The site on this WYL domain-containing protein asks a binder to handle several kinds of chemistry at once. Arginines and small polar side chains lie beside a tryptophan, leucines and cysteines, while the surrounding loops offer backbone groups for hydrogen bonding.

The target sequence: MPSVTFEAFRQAIVSKKQIVCTYHGLIREVCPHTLGYNQAGGEQALVFQFAGQSSKGLPPGGEWRCLDLSQVNSVSARDGQWHTAPNHSLPQTCVARVTAEVSH

The starting nanobody (VHH): QVKLEESGGGSVQTGGSLRLTCAASGRTLSFNAMGWFRQAPGKEREFVSGINLKDGSTGYADSVKGRFTISRDNAKNTVDLQMNSLKPEDTAIYYCAAGNGYFGNWDEDEFHYWGQGTQVTVSS

Structure prediction before any mutation:
Amino acid sequence: MPSVTFEAFRQAIVSKKQIVCTYHGLIREVCPHTLGYNQAGGEQALVFQFAGQSSKGLPPGGEWRCLDLSQVNSVSARDGQWHTAPNHSLPQTCVARVTAEVSH
Amino acid sequence: QVKLEESGGGSVQTGGSLRLTCAASGRTLSFNAMGWFRQAPGKEREFVSGINLKDGSTGYADSVKGRFTISRDNAKNTVDLQMNSLKPEDTAIYYCAAGNGYFGNWDEDEFHYWGQGTQVTVSS
């Protein structure tokens, strides 16, 4: 059974919504792009973080993150501008078995 | 769980070489990247080098490019850091870390698992 967090990310991908969550103790504002499982069967998401916190500061315009969903807390979805980056078309190594991916 | 154990630290003179090894055990397929960070006394921990375990791509801090080489051994679940032309400013505790790097993002935020560290001391 997928976790509540996994399903929330799946719904956000389908509806192209932003996610606000806590990851590694820091508040993240992200646009989820790819959802699925790693090779160990753990729930993973490739997201674009456009705002919120990071330990070393978020680069202007945002940064890609590969989230282990078991370490994601306090998930909420919201409407907002969709954020992405020019290199999103490169092969990704975050999610081994893709179950959902944002449409263009 | 995931366990990371560093080895190979020690003392060398300026210009010397050391090879650090990090051995991973446990749920090693739960992460896609390994790397090295270091912390000198009174300073923030900083990225040194990383490798994506799925595609083999590597990254280096500017301060170590050309002197340090990261490599992996798939069969042993180890990552090595070959450190050549060592300088006194390379003196630090070196930490192995594992997590989920992507597009060459070696931000400390991406690393979930950490070793206990190994001391490297470079004397003049």
């Amino acid at each position: 059974m997928p976790s509540v967090t996994f399903e929330a990310f799946r719904q956000a991908i389908v509806s192209k919504k932003q996610i606000v969550c806590t990851y590694h103790g820091l508040i993240r504002e992200v646009c989820p792009h790819t959802l699925g499982y790693n090779q160990a069967g753990g729930e993973q998401a490739l997201v674009f973080q456009f705002a919120g916190q990071s330990s070393k500061g978020l680069p202007p315009g945002g940064e890609w993150r590969c989230l282990d969903l078991s370490q994601v807390n306090s998930v909420s979805a919201r409407d907002g501008q969709w954020h992405t980056a020019p290199n999103h078309s490169l092969p990704q190594t975050c999610v081994a078995r893709v179950t959902a991916e944002v449409s263009h | 769980q995931v366990k990371l154990e560093e080895s190979g630290g020690g003392s060398v003179q300026t210009g010397g070489s050391l090879r650090l090894t990090c051995a991973a055990s446990g749920r090693t397929l739960s992460f896609n990247a390994m790397g090295w960070f270091r912390q000198a006394p009174g300073k923030e921990r900083e990225f040194v080098s990383g490798i994506n375990l799925k595609d083999g791509s590597t990254g280096y801090a500017d301060s170590v490019k050309g002197r340090f080489t990261i490599s992996r051994d798939n069969a042993k679940n180890t990552v090595d850091l070959q450190m050549n032309s060592l300088k006194p400013e390379d003196t630090a505790i070196y930490y192995c870390a594992a997590g989920n790097g992507y597009f060459g993002n070696w931000d400390e935020d991406e690393f979930h698992y950490w070793g206990q560290g190994t001391q490297v001391t470079v004397s003049s």

Every structure and binding effect here is computed, not measured. Numbering runs sequentially along each chain and follows no antibody scheme. All swaps are in the nanobody, and each mutant is built on and compared with the baseline, the best design so far.

## L29F and D107G

L29 in CDR1 rests against target Q39 and A40, while D107 in CDR3 hydrogen-bonds to target S55 and pairs with target R65. Predicted binding by the double mutant trails that of the baseline. It yields no reliable pose, so neither the added bulk nor the lost charge can be singled out.

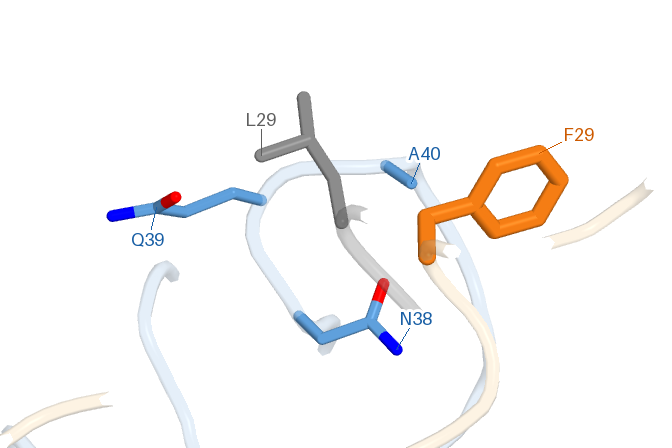
L29F beside target N38, Q39 and A40, with the old side chain gray, the new one orange and target residues blue. Here and below, any dashes link polar atoms that lie close in one sampled model; the text counts only contacts that most of the models share.

## L29A

This swap trims the same leucine next to target Q39 and A40. The L29A variant is predicted to bind about as well as the baseline, which stays. Alanine still reaches both residues, suggesting that the rest of the leucine adds little.

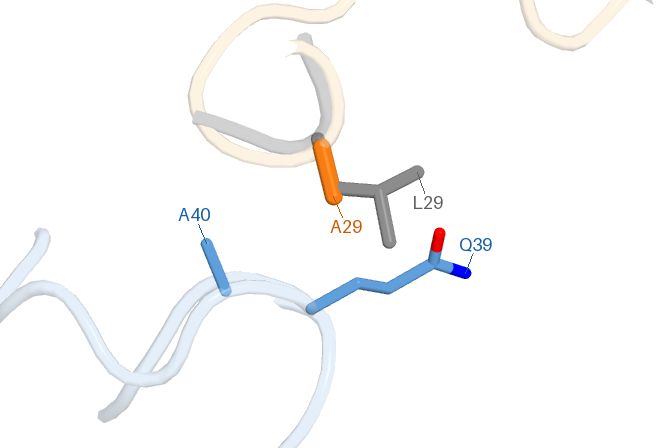
L29A beside target Q39 and A40.

## S30R

S30 in CDR1 only grazes target N38 and A40. S30R makes no real difference to computed binding and is not kept. The arginine forms a salt bridge with target D68 and a hydrogen bond to target S70, but the binder's D107, D109 and H112 each give up a contact, which may cancel the gain.

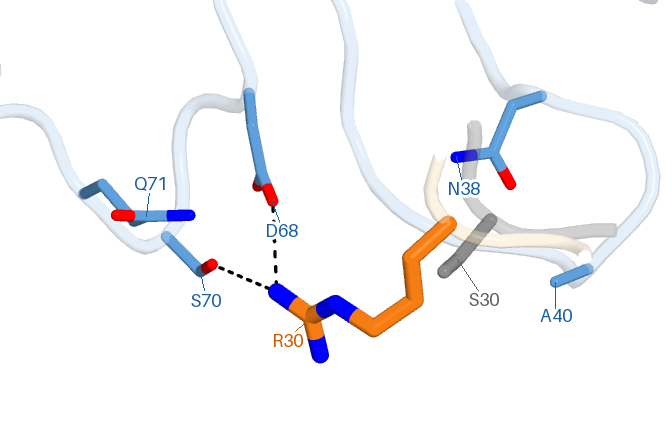
S30R with target N38, A40, D68, S70 and Q71.

## N100V and Y102N

In CDR3, N100 hydrogen-bonds to target Q44 and touches target C66, while Y102 lies against target L46, W64, Q92 and C94. Modelled binding by this pair falls below the baseline's. No dependable pose emerges. Losing the aromatic ring is a plausible cause, though either swap could be responsible.

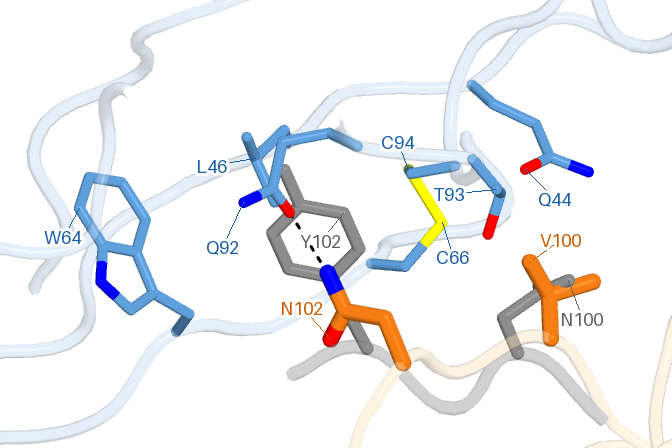
N100V and Y102N among target Q44, L46, W64, C66, Q92 and C94.

## K54V

K54 in CDR2 hydrogen-bonds to target Q39 and leans on target T93. The K54V variant is a stronger predicted binder and becomes the baseline. Valine gives up the hydrogen bond but stays against T93. A compact nonpolar group may suit that threonine's methyl better than a flexible, charged lysine does.

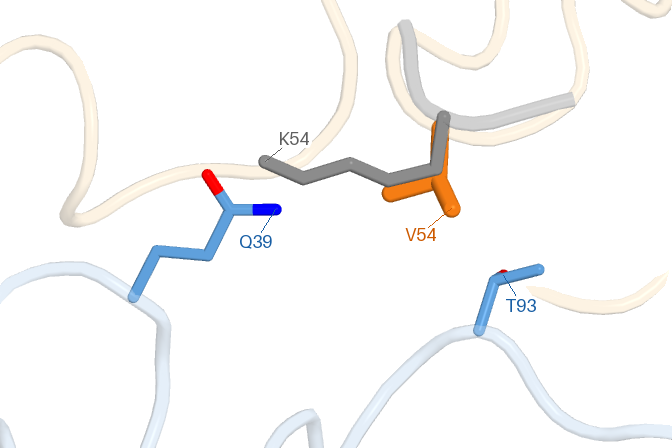
K54V beside target Q39 and T93.

## L29G and F103H

L29 contacts target Q39 and A40, and F103 in CDR3 now rests on target W64. Together, the swaps make predicted binding stronger, and both are carried forward.

G29 hydrogen-bonds backbone to backbone with target A40, and the binder's R27 also bonds to that backbone. H103 finds no steady partner, and the binder's D109 loses its salt bridge to target R28. Glycine may let CDR1 settle closer, but the credit cannot be divided.

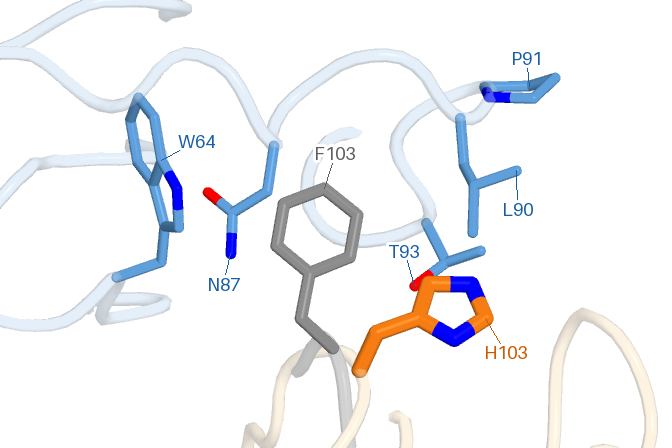
F103H with target W64, N87, L90, P91 and T93.

## D55S

D55 in CDR2 sits against target T93. Computed binding by the D55S variant resembles that of the baseline, so aspartate stays. Serine hardly reaches T93, and the binder's N52 loses its hydrogen bond there, suggesting that neither contact matters much.

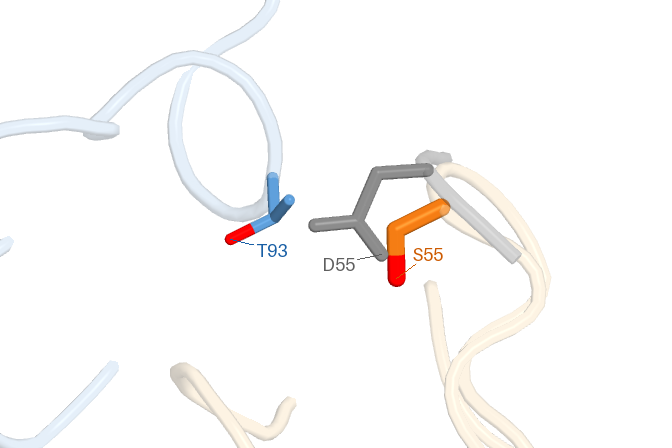
D55S beside target T93.

## G101F

G101 in CDR3 only brushes target C66. The G101F variant is predicted to be a far stronger binder and takes over as the baseline.

The phenylalanine itself makes just glancing contact with target C66, T93 and C94, but its neighbours change. Y102 gains hydrogen bonds to the target L90 backbone and, through its own backbone, to target T93. H103 bonds to the target P91 backbone, while the binder's N52 lets go of T93. Replacing a flexible glycine with a bulky residue probably steadies a loop shape that fits the target.

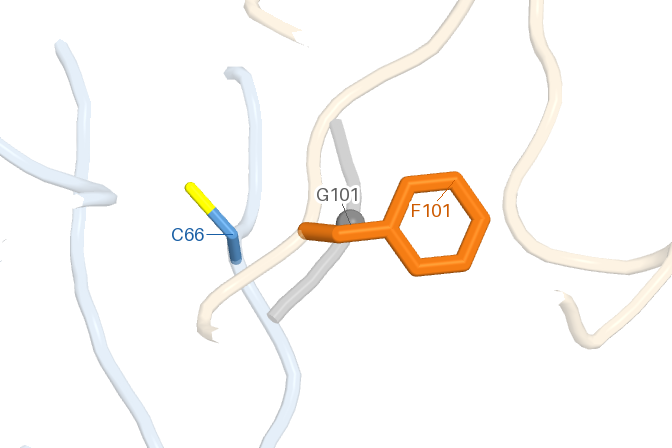
G101F beside target C66.

## H103D

H103 touches target L90 and hydrogen-bonds to the target P91 backbone. H103D makes modelled binding weaker and is dropped. Aspartate bonds to target H88 instead, and the binder's Y102 loses its hydrogen bonds to target L90 and T93. A carboxylate cannot donate to a backbone carbonyl as histidine can, which may explain the rearrangement.

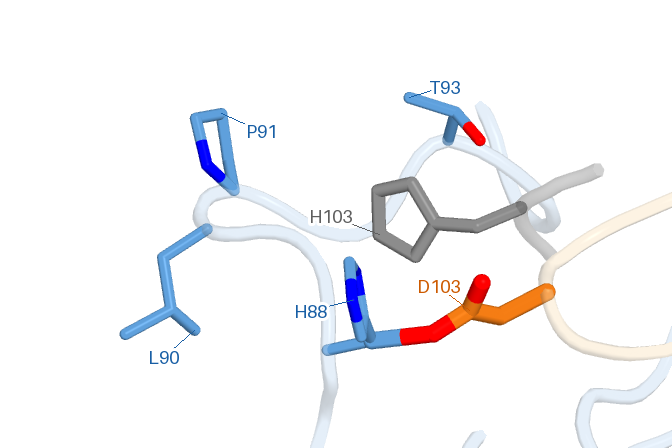
H103D with target H88, L90, P91 and T93.

## N32S

N32 in CDR1 hydrogen-bonds to the backbone of target T93. Predicted binding by the N32S variant falls far behind the baseline's. Serine seems too short to keep that bond. The binder's Y102 and H103 also lose their bonds to target T93 and P91, respectively, so N32 may support the neighbouring CDR3 contacts.

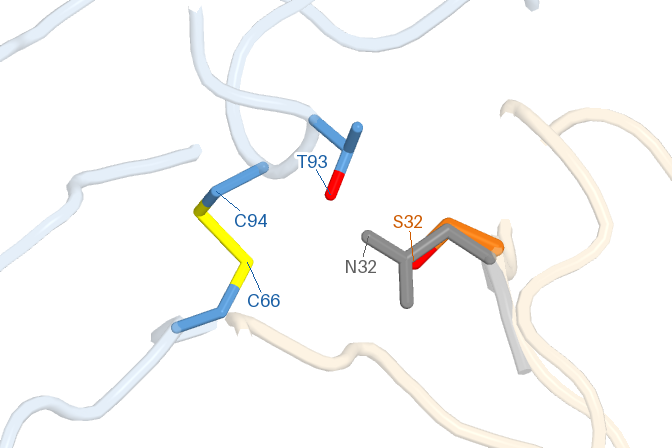
N32S with target C66, T93 and C94.

## V54I

V54 rests on target T93. The V54I variant is essentially no different from the baseline in computed binding, and valine stays. Isoleucine makes the same contact, and its extra carbon apparently finds nothing useful to touch.

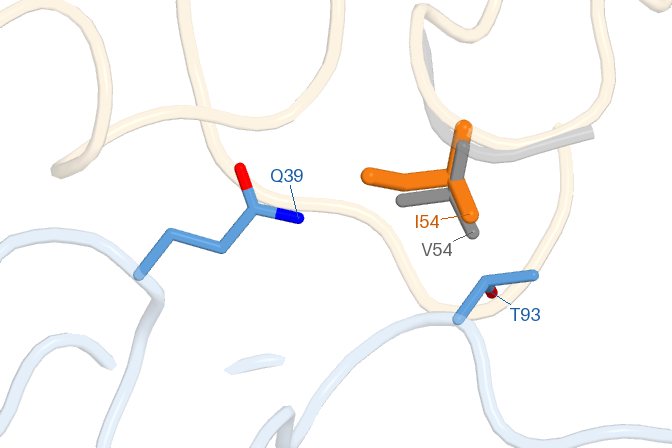
V54I beside target Q39 and T93.

## F101T and Y113F

Both CDR3 residues make only light contact, F101 with target C66, T93 and C94, and Y113 with target D68 and Q71. The swaps make predicted binding much weaker and are discarded.

T101 grazes target C66, and F113 has no stable contact. The binder also loses the Y102 backbone bond to target T93 and the packing of N105 against target E63. That fits a loop-shaping role for F101, although Y113F may contribute.

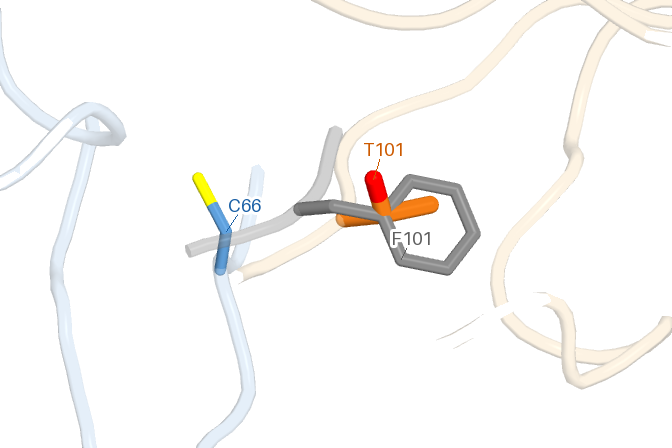
F101T beside target C66.

## S30W and N105K

S30 skims target N38, A40 and D68, while N105 in CDR3 touches and hydrogen-bonds to target E63. Modelled binding by this mutant trails the baseline's by a wide margin. Lysine near a glutamate sounds attractive, but without a trustworthy pose the contacts cannot explain the loss or assign it to either swap.

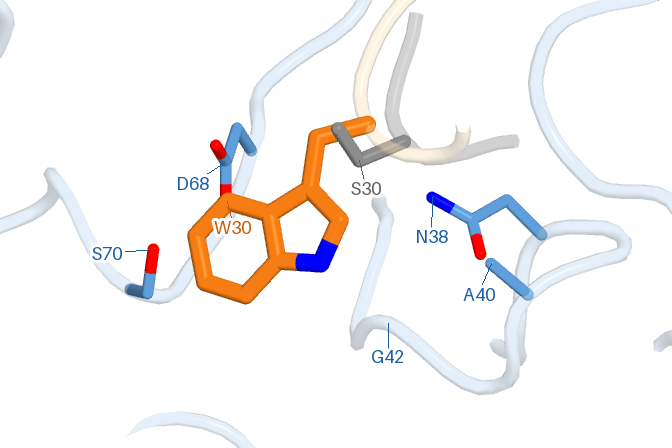
S30W with target N38, A40, G42, D68 and S70.

## Y102A

Y102 now nestles against target L46, W64 and H88. It hydrogen-bonds to the backbones of target N87, H88 and L90, and its own backbone bonds to target T93. The Y102A variant is a weaker predicted binder than the baseline.

Alanine touches only target W64 and R65, and the binder's H103 trades its bond to target P91 for contact with W64. A methyl group presumably cannot replace the ring's packing or the hydroxyl's bonding.

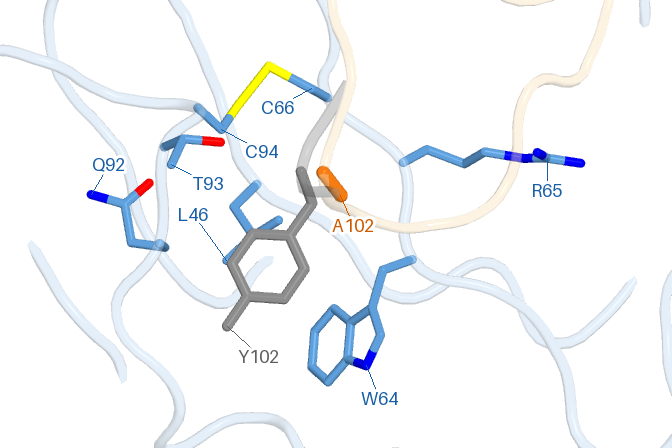
Y102A among target L46, W64, R65, C66 and T93.

## E110Q

E110 in CDR3 forms salt bridges with target R28 and R65. E110Q makes computed binding far weaker. Glutamine only brushes target H24 and R65, and the binder's Y102 and H103 lose contacts around target L90 and T93.

The binder's D109 picks up target R28, and its D107 bonds to target S54 and S55, without making up the loss. Since glutamine is about the size of glutamate, charge is the likely requirement.

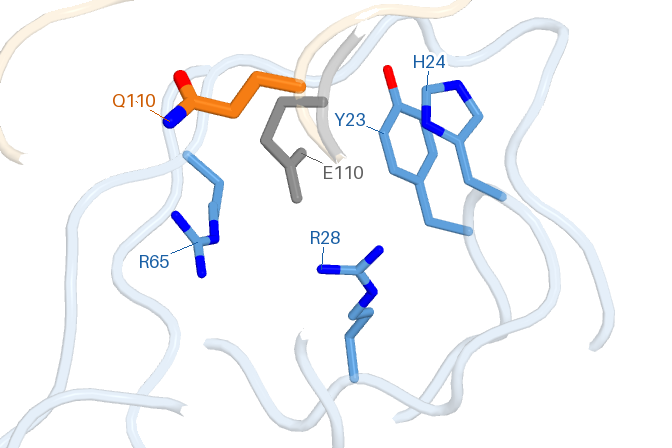
E110Q with target Y23, H24, R28 and R65.

## Y102R

This swap replaces the tyrosine lying against target L46, W64 and H88. Predicted binding by the Y102R variant lags far behind that of the baseline. There is no reliable pose to inspect, but placing a positive charge in this largely nonpolar patch is probably costly.

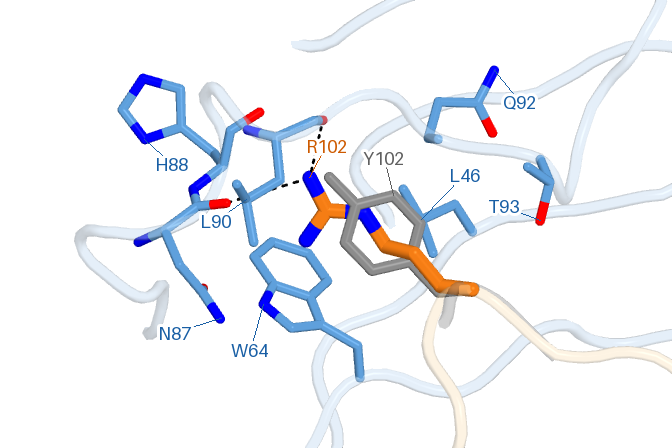
Y102R among target L46, W64, N87, H88 and L90.

## What the target wants

The best design carries L29G, K54V, G101F and F103H. It has a confidently modelled interface and is predicted to bind far more strongly than the starting nanobody.

Its sequence: QVKLEESGGGSVQTGGSLRLTCAASGRTGSFNAMGWFRQAPGKEREFVSGINLVDGSTGYADSVKGRFTISRDNAKNTVDLQMNSLKPEDTAIYYCAAGNFYHGNWDEDEFHYWGQGTQVTVSS

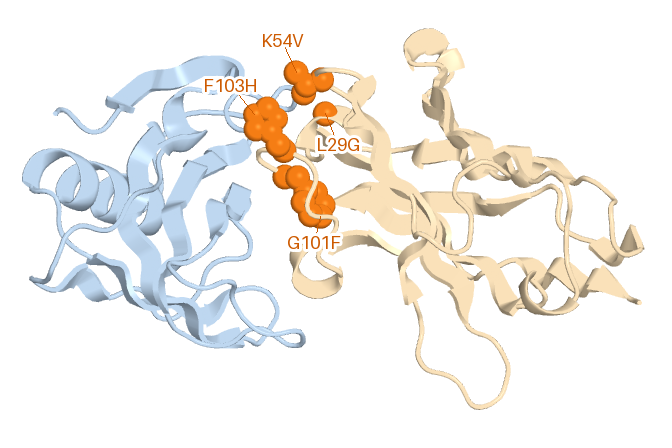
The final complex, with the target pale blue, the binder pale orange and side chains that differ from the start as orange spheres.

The predictions favor an interface carried mainly by CDR3. Tyrosine at 102 covers target L46 and W64 while bonding to nearby backbone, and glutamate at 110 pairs with target R28 and R65. Phenylalanine at 101 appears to shape the loop, while histidine at 103 and asparagine at 32 in CDR1 hold the target backbone at P91 and T93.

At the edges, the models favor valine or isoleucine over lysine at 54 and accept a small residue at 29. They disfavor neutralizing 110, shortening 32, putting aspartate at 103, or replacing Y102 with alanine or, especially, arginine. A new contact is best judged by what happens around it, since even an added salt bridge can leave predicted binding unchanged.